The binder covers a patch of a DNA-binding protein made of a short strand, nearby loops and a helical face with both acidic and aromatic side chains.

The target's sequence: MKQRKIPLRKSVVSGEMKPKKEMVRITRSKEGEVSIDPTGKMPGRGAYVSLEPEEVQQAWDKKILDRVLETTLTDEFYQELLDYVTHQKARKELFGK

The starting binder, a nanobody: EVQLVESGGGLVQPGGSLRLSCAASGFDLENYPMSWVRQAPGKGLEWIGRIYLVGRTKYNPSLESLVTISRDNSKNTLYLQMNSLRAEDTATYYCARTAWTGSSSGLRPSYWGQGTTVTVSS

Computed backbone of the complex, before any changes:
């Protein structure tokens, strides 16, 4: 039986490898601009977190993304990431995307 | 090429309302936090508000009761509704694609338009 290749990414929080579609990418551009990257194709250094609000809360509590992306991120950024991941997890559970 | 083009400005009487538009091209505006800012003559930039990826908005507390930010993703267009306008709302209004900056609370636009001018006068 052949298994389809699925691109995997490592969570910077848990260290687990998961399918890219179950992850959210955060990028830092060459100019220092940090963004949540819904397409996975934005330029810059990327870090992945799972589509799990609890993992985002842990990243916020420990400032993991600040360390990984070598910048200081605001509480406002972490709140948006939490809201985004919560929204996207709910959408995926409802619509399978 | 990223472009933001504001429109809808003009002369309005005190107490009036106005809706500004910002047409985005070169990117899908739904994938970035977007902001409105303004600059009154001779003054610095003043943040009006921001719309986030999930559609939640946050406003400058001094303007919160007077403004509403919305978007139409099918038209790639951002809107600013302003009500109960007063003379102090006279300014050039800009839309911007917002960047997050670490030590400042991130009102540094990475791309913004040329602006549209609103004049509130009798």
């Amino acid at each position: 039986m052949k298994q389809r290749k699925i691109p995997l990414r490592k969570s910077v929080v848990s260290g687990e490898m998961k399918p890219k579609k179950e992850m959210v990418r955060i990028t830092r551009s060459k100019e220092g601009e940090v963004s949540i990257d819904p397409t996975g194709k934005m330029p810059g250094r990327g870090a992945y977190v799972s589509l799990e609000p609890e993992e985002v809360q842990q990243a916020w509590d420990k400032k993991i993304l600040d360390r990984v992306l070598e910048t200081t991120l605001t509480d406002e950024f972490y709140q948006e990431l939490l809201d985004y991941v919560t929204h996207q997890k709910a959408r995926k559970e409802l619509f399978g995307k | 090429e990223v472009q933001l083009v504001e429109s809808g400005g003009g002369l309005v009487q005190p107490g009036g309302s106005l809706r500004l538009s910002c047409a985005a091209s070169g990117f899908d505006l739904e994938n970035y936090p977007m902001s409105w800012v303004r600059q009154a003559p001779g003054k610095g930039l003043e943040w009006i508000g921001r719309i986030y990826l999930v559609g939640r908005t946050k406003y400058n507390p001094s303007l919160e009761s007077l403004v509403t930010i919305s978007r139409d993703n099918s038209k790639n267009t951002l809107y600013l509704q302003m009500n109960s306008l007063r003379a102090e709302d006279t300014a050039t209004y800009y839309c911007a694609r917002t960047a997050w900056t670490g030590s400042s609370s991130g009102l540094r636009p990475s791309y913004w338009g040329q602006g549209t001018t609103v004049t509130v006068s009798s």

Every structure and outcome here is a computed prediction, untested by experiment. Numbering runs sequentially along each chain, without an antibody scheme. Each round mutates the binder's loops (CDR1 to CDR3) in the best design so far, the incumbent, which stays unless beaten.

## Round 1: Tyr32 and Leu53

What comes of changing tyrosine 32 to isoleucine and leucine 53 to arginine? CDR1's Tyr32 touches target Met42, while CDR2's Leu53 meets target Ile36, Pro38, Glu80 and Tyr84.

Result: The pair is predicted to diminish binding. The binder cannot be placed reliably, perhaps because arginine suits Leu53's largely hydrophobic surroundings poorly.

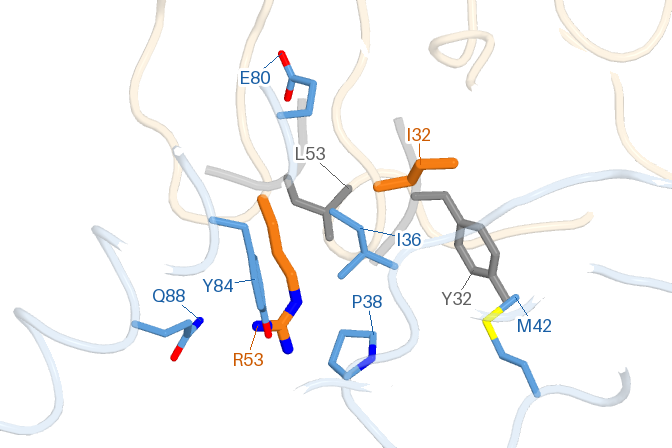
Tyrosine 32 to isoleucine and leucine 53 to arginine (old gray, new orange), with target residues including Ile36, Met42 and Tyr84 in blue. These views use one predicted model apiece and draw its polar contacts as dashes; the text counts only contacts that most of the models share.

## Round 2: Asn31

CDR1's Asn31 rests against target Pro38. What about asparagine 31 to tryptophan?

Result: This mutation is predicted to boost binding and is kept. Trp31 spans target Pro38, Thr39 and Met42, and that broader cover probably outweighs some lost CDR3 contacts.

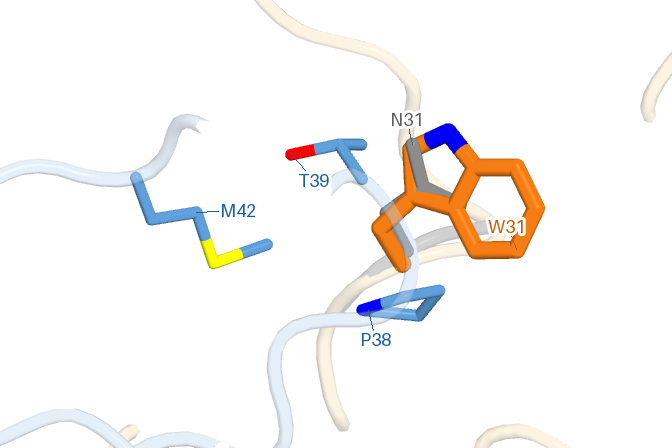
Asparagine 31 to tryptophan, with target Pro38, Thr39 and Met42.

## Round 3: Ser105 and Ser110

These CDR3 serines graze target Thr74 and Glu33, respectively. How do serine 105 to aspartate and serine 110 to valine fare?

Result: The design is more likely to bind, by the model, and both mutations carry forward. Val110 settles against target Glu33 while Asp105 finds no lasting partner, suggesting a packing gain, though neither is tested alone.

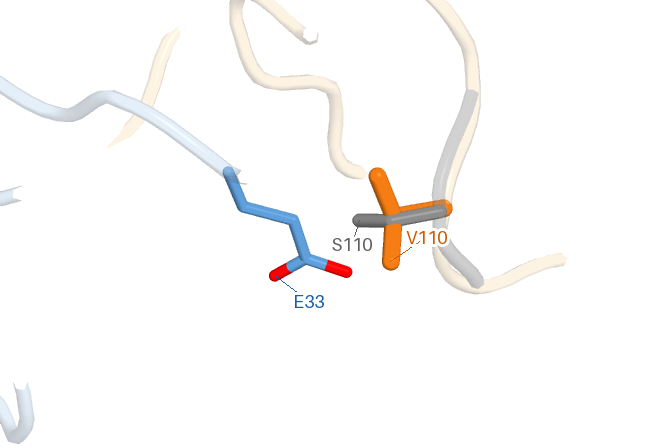
Serine 110 to valine, with target Glu33.

## Round 4: Ala99 and Leu107

In CDR3, Ala99 touches target Glu33 and Leu107 touches target Glu76. What follows from alanine 99 to histidine and leucine 107 to valine?

Result: Predicted binding is about unchanged, so the incumbent stays. His99 hydrogen-bonds to target Glu33, while the binder's Val107 and Val110 lose contact. Gains and losses may cancel.

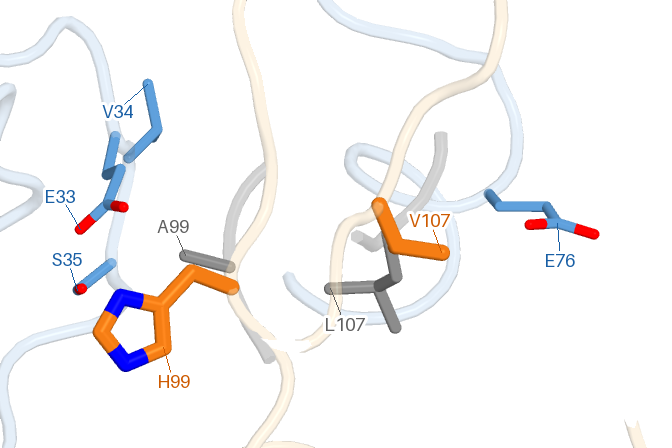
Alanine 99 to histidine and leucine 107 to valine, with target Glu33 and Glu76.

## Round 5: Tyr52

CDR2's Tyr52 lies against target Glu76 and Glu80, hydrogen-bonding to the former. What does tyrosine 52 to arginine do?

Result: By the model, binding becomes less likely. Arg52 forms salt bridges with target Glu80 and Asp83 but leaves Glu76, so matching charges apparently cannot replace the tyrosine's fit.

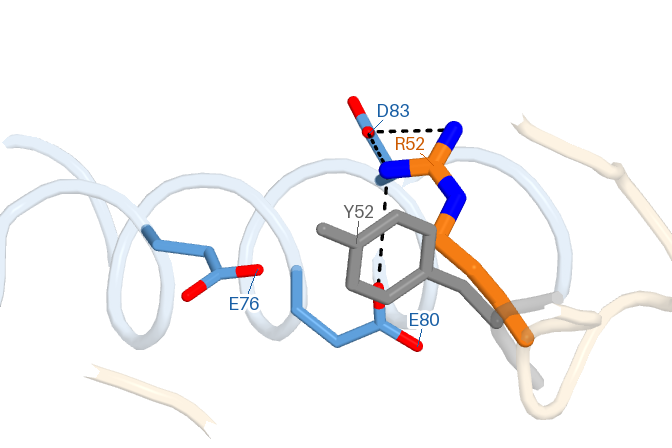
Tyrosine 52 to arginine, with target Glu76, Glu80 and Asp83.

## Round 6: Leu53 and Val54

Together these CDR2 residues cover target Ile36, Asp83, Tyr84 and His87. What about leucine 53 to threonine and valine 54 to glycine?

Result: Predicted binding diminishes sharply, and no dependable complex emerges. The smaller residues probably give up hydrophobic packing, and glycine may loosen the loop.

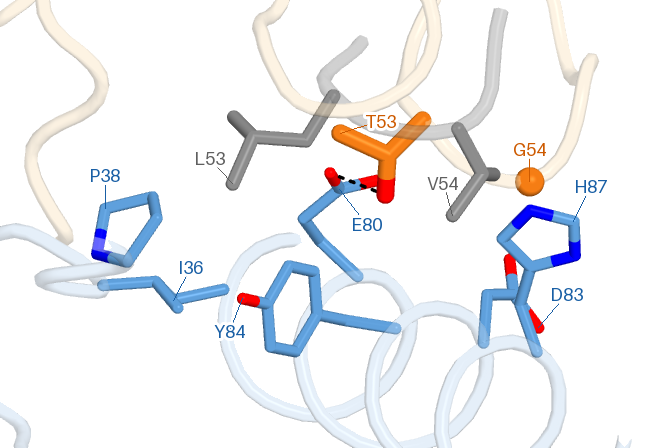
Leucine 53 to threonine and valine 54 to glycine, with target Ile36, Tyr84 and His87.

## Round 7: Asp28 and Trp31

In CDR1, Asp28 has no stable partner, and Trp31 now touches target Pro38 and Thr39. How do aspartate 28 to threonine and tryptophan 31 to tyrosine compare?

Result: They are predicted to boost binding, giving a new incumbent. Tyr31 keeps the same partners and Thr28 gains none, so the contacts leave this unexplained.

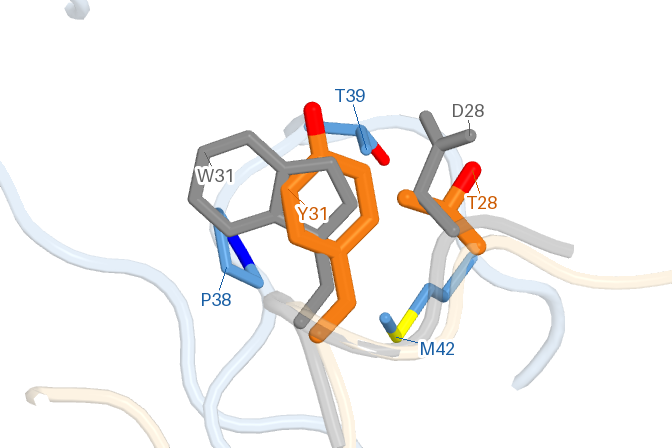
Aspartate 28 to threonine and tryptophan 31 to tyrosine, with target Pro38, Thr39 and Met42.

## Round 8: Tyr52 and Ala99

Tyr52 engages target Glu76 and Glu80, and Ala99 target Glu33. What happens with tyrosine 52 to methionine and alanine 99 to phenylalanine?

Result: The model makes binding far less likely. Phe99 reaches target Gly32 as well, but the binder's Met52 and Leu107 lose target Glu76. Methionine's lack of a hydroxyl may contribute.

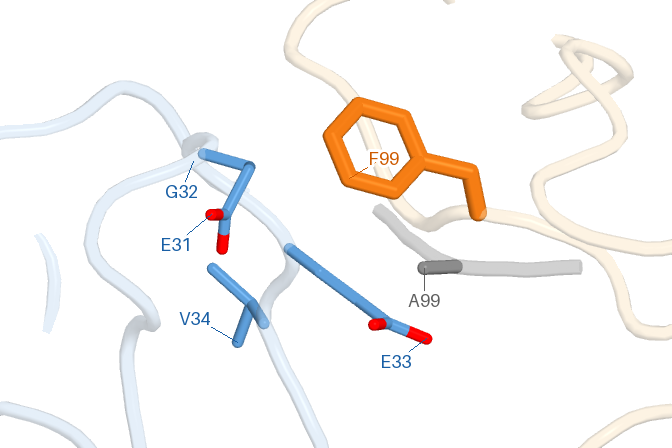
Alanine 99 to phenylalanine, with target Gly32 and Glu33.

## Round 9: Tyr52 and Ala99 again

From those same contacts, what about tyrosine 52 to asparagine and alanine 99 to arginine?

Result: This pair is predicted to diminish binding greatly. Arg99 still touches target Glu33, and Asn52 hydrogen-bonds to target Glu80 but seems too short for Glu76. The binder's Leu53 and Leu107 also lose backbone hydrogen bonds.

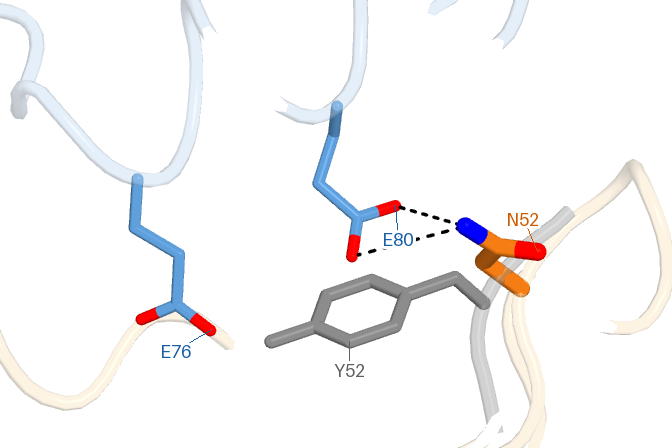
Tyrosine 52 to asparagine, with target Glu76 and Glu80.

## Round 10: Val110

Val110 leans on target Glu33. How does valine 110 to histidine fare?

Result: The variant is much less likely to bind, by the model. His110 adds a hydrogen bond to that glutamate, but the binder's Leu107 leaves target Glu76, suggesting that the larger residue displaces CDR3.

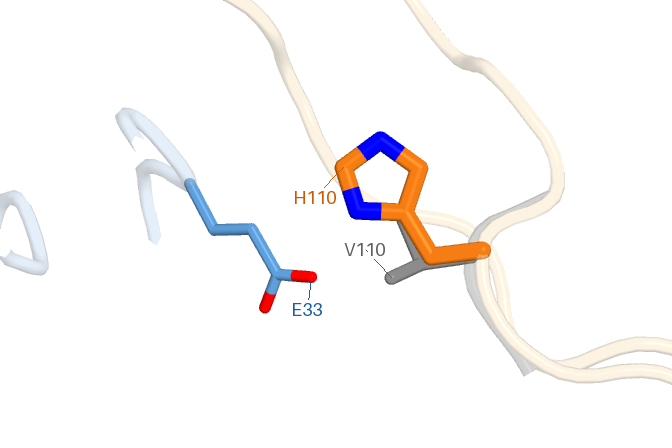
Valine 110 to histidine, with target Glu33.

## Round 11: Tyr32 and Gly106

Tyr32 meets target Met42, and CDR3's Gly106 skims target Thr74 and Glu76. What do tyrosine 32 to methionine and glycine 106 to lysine do?

Result: Modelled binding diminishes steeply. Met32 only brushes target Ser35 and Met42, Lys106 finds no stable partner, and the binder's Leu107 detaches. Both loops may sit less snugly.

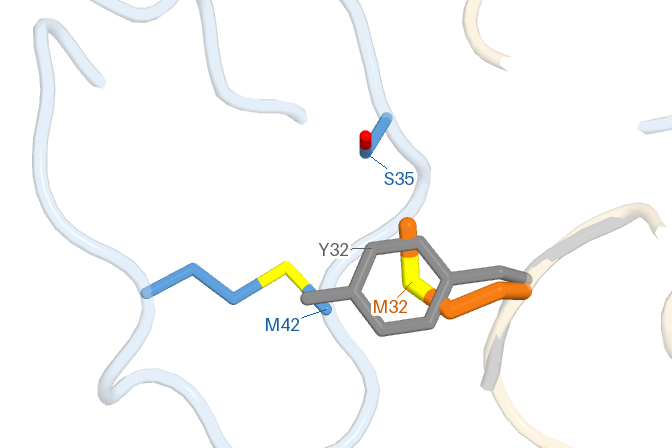
Tyrosine 32 to methionine, with target Ser35 and Met42.

## Round 12: Tyr31 and Thr101

Tyr31 covers target Pro38 and Thr39, while CDR3's Thr101 grazes target Gly32 and Glu33. What about tyrosine 31 to methionine and threonine 101 to asparagine?

Result: Binding is far less likely, by the model. Met31 keeps the same partners and Asn101 stays marginal. Losing the ring, or the binder's Leu107 backbone bond, may matter, but the contacts explain little.

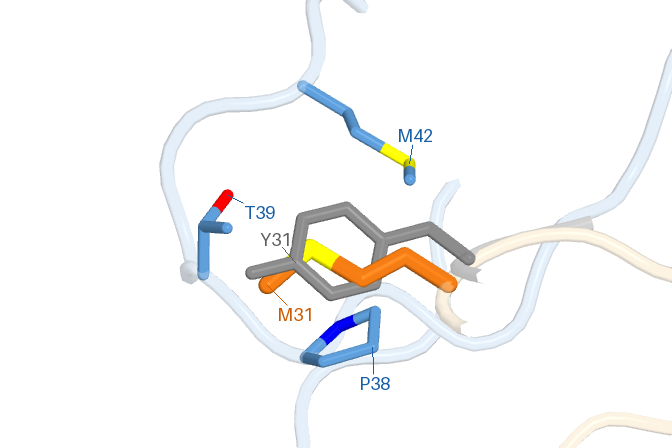
Tyrosine 31 to methionine, with target Pro38 and Thr39.

## Round 13: Tyr52 and Val110

With Tyr52 on target Glu76 and Glu80, and Val110 on target Glu33, what follows from tyrosine 52 to arginine and valine 110 to arginine?

Result: Together they are predicted to diminish binding severely. Arg52 pairs with target Glu80 and Asp83, and Arg110 touches target Glu33. The likely cost is that binder positions 52 and 107 release target Glu76.

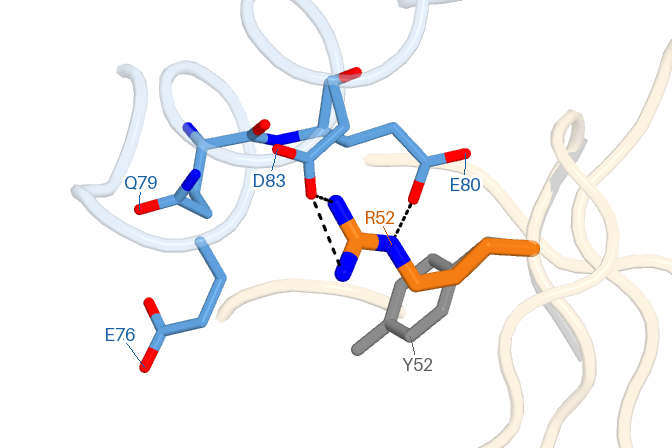
Tyrosine 52 to arginine, with target Glu76, Glu80 and Asp83.

## Round 14: Trp100

CDR3's Trp100 nestles among target Val34, Phe77 and Glu80, bonding backbone to backbone with the valine. What does tryptophan 100 to asparagine do?

Result: It is predicted to diminish binding. Asn100 hydrogen-bonds to the target backbone at Val34 and Thr74 and touches Phe77, but probably cannot fill the space between strand and helix.

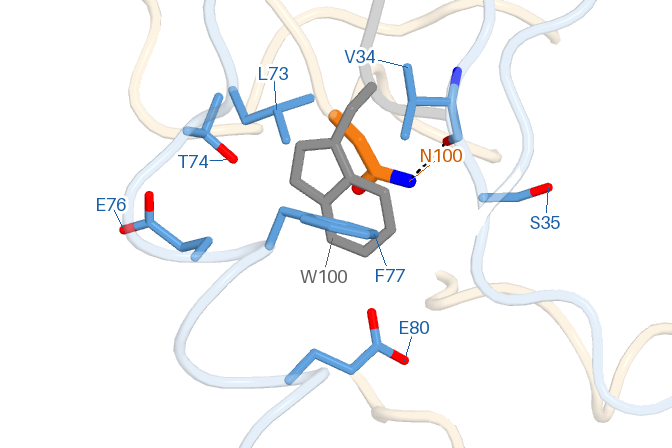
Tryptophan 100 to asparagine, with target Val34, Thr74 and Phe77.

## Round 15: Gly106

Gly106 lightly contacts target Thr74 and Glu76. How does glycine 106 to arginine compare?

Result: The model rates binding less likely. Arg106 merely brushes target Glu76, and the binder's Leu107 loses its backbone bond there. The loop may need glycine's flexibility.

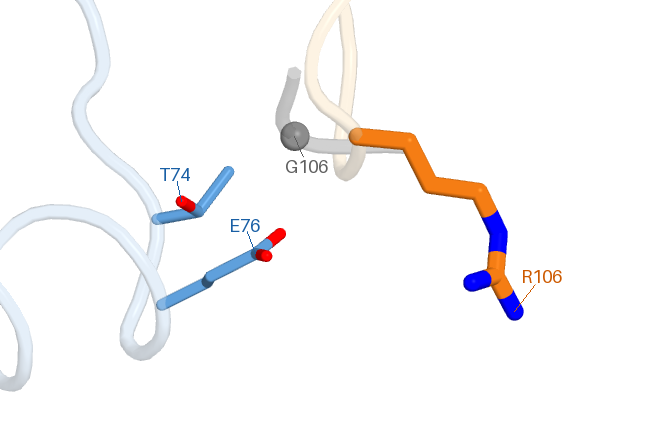
Glycine 106 to arginine, with target Thr74 and Glu76.

## Round 16: Tyr52 and Gly102

Tyr52 bonds to target Glu76, and CDR3's Gly102 skims target Thr71 and Thr72. What about tyrosine 52 to histidine and glycine 102 to asparagine?

Result: Predicted binding is greatly diminished. Asn102 stays peripheral, while His52 hydrogen-bonds to target Glu80 instead. The binder's Leu53 and Leu107 lose their backbone bonds, suggesting a poorer seat on the helix.

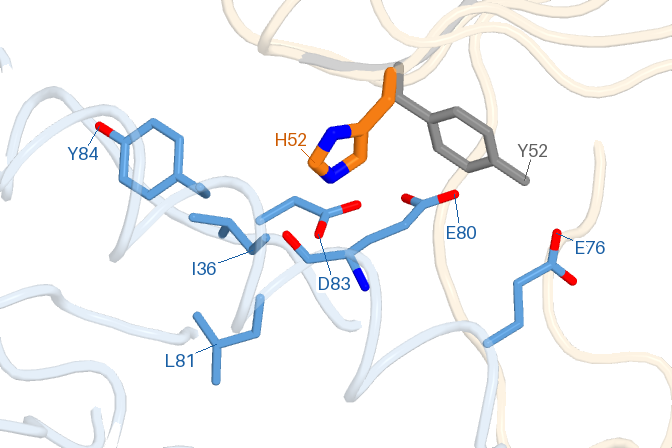
Tyrosine 52 to histidine, with target Glu76 and Glu80.

## Round 17: Tyr32 and Gly106 again

Tyr32 touches target Met42, and Gly106 lies near target Thr74 and Glu76. How do tyrosine 32 to lysine and glycine 106 to aspartate fare?

Result: This design is less likely to bind, by the model. Lys32 hydrogen-bonds to target Ser35 and Asp106 to target Thr74, but repulsion between the aspartate and target Glu76 may outweigh both.

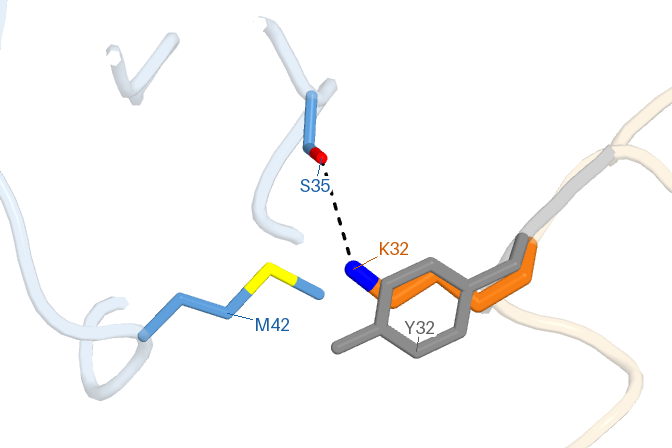
Tyrosine 32 to lysine, with target Ser35 and Met42.

## Round 18: Tyr31 and Ala99

Tyr31 rests on target Pro38 and Thr39, and Ala99 on target Glu33. What comes of tyrosine 31 to histidine and alanine 99 to valine?

Result: The mutations are predicted to diminish binding. Val99 keeps its partner, but His31 loses target Thr39 and the binder's Leu107 and Val110 disengage, so reduced packing is a plausible cause.

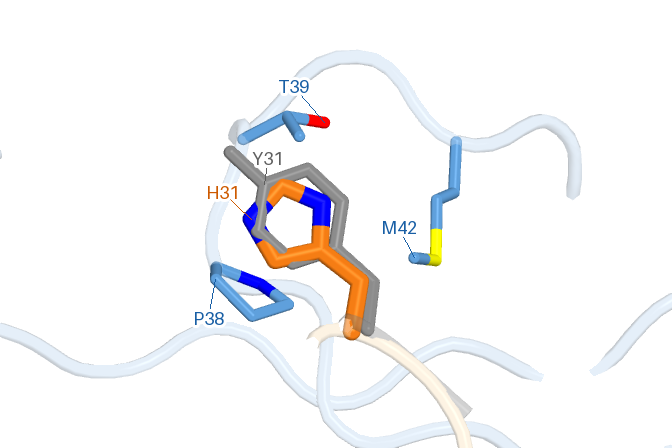
Tyrosine 31 to histidine, with target Pro38 and Thr39.

## Round 19: Ala99

Ala99 sits against target Glu33. What does alanine 99 to arginine do alone?

Result: By the model, binding becomes far less likely. Arg99 finds no lasting partner, and the binder loses Leu107's backbone bond and Val110's contact. The long side chain probably disturbs CDR3.

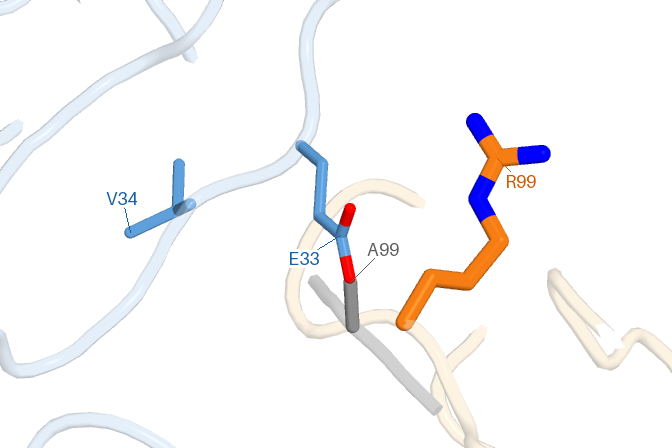
Alanine 99 to arginine, with target Glu33 and Val34.

## What the target favors

The best design comes from round 7 and carries Thr28, Tyr31, Asp105 and Val110. By the model, it is far more likely to bind than the start, with moderate confidence in its interface.

Its sequence: EVQLVESGGGLVQPGGSLRLSCAASGFTLEYYPMSWVRQAPGKGLEWIGRIYLVGRTKYNPSLESLVTISRDNSKNTLYLQMNSLRAEDTATYYCARTAWTGSSDGLRPVYWGQGTTVTVSS

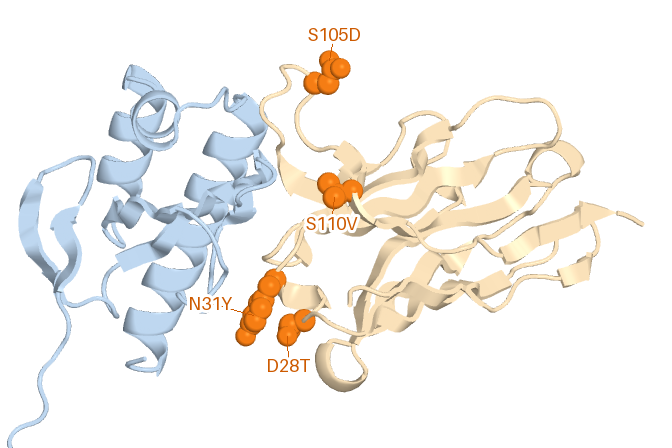
The final complex, target pale blue and binder pale orange, with side chains that differ from the start as orange spheres.

The predictions favor aromatic and hydrophobic side chains that fit this surface. Binder position 31 prefers a large aromatic ring over target Pro38 and Thr39, and Trp100 spans target Val34 and Phe77. The binder's Tyr52 holds target Glu76 as no tested replacement does. Tyr32 against target Met42, and hydrophobic Leu53 and Val54 around target Tyr84, also look worth keeping, though they change only in paired mutations.

In CDR3, the predictions favor compact Ala99 and Val110 and flexible Gly106. Many poorer variants lose the backbone bond from binder Leu107 to target Glu76, although histidine 99 with valine 107 is tolerated in an earlier incumbent.

The binder's Arg50, Arg56 and Arg97 already form salt bridges with the target's acidic residues, and every variant with an added arginine fares worse. The predictions argue against adding more at the positions tried, and against trading well-fitted packing for a new hydrogen bond.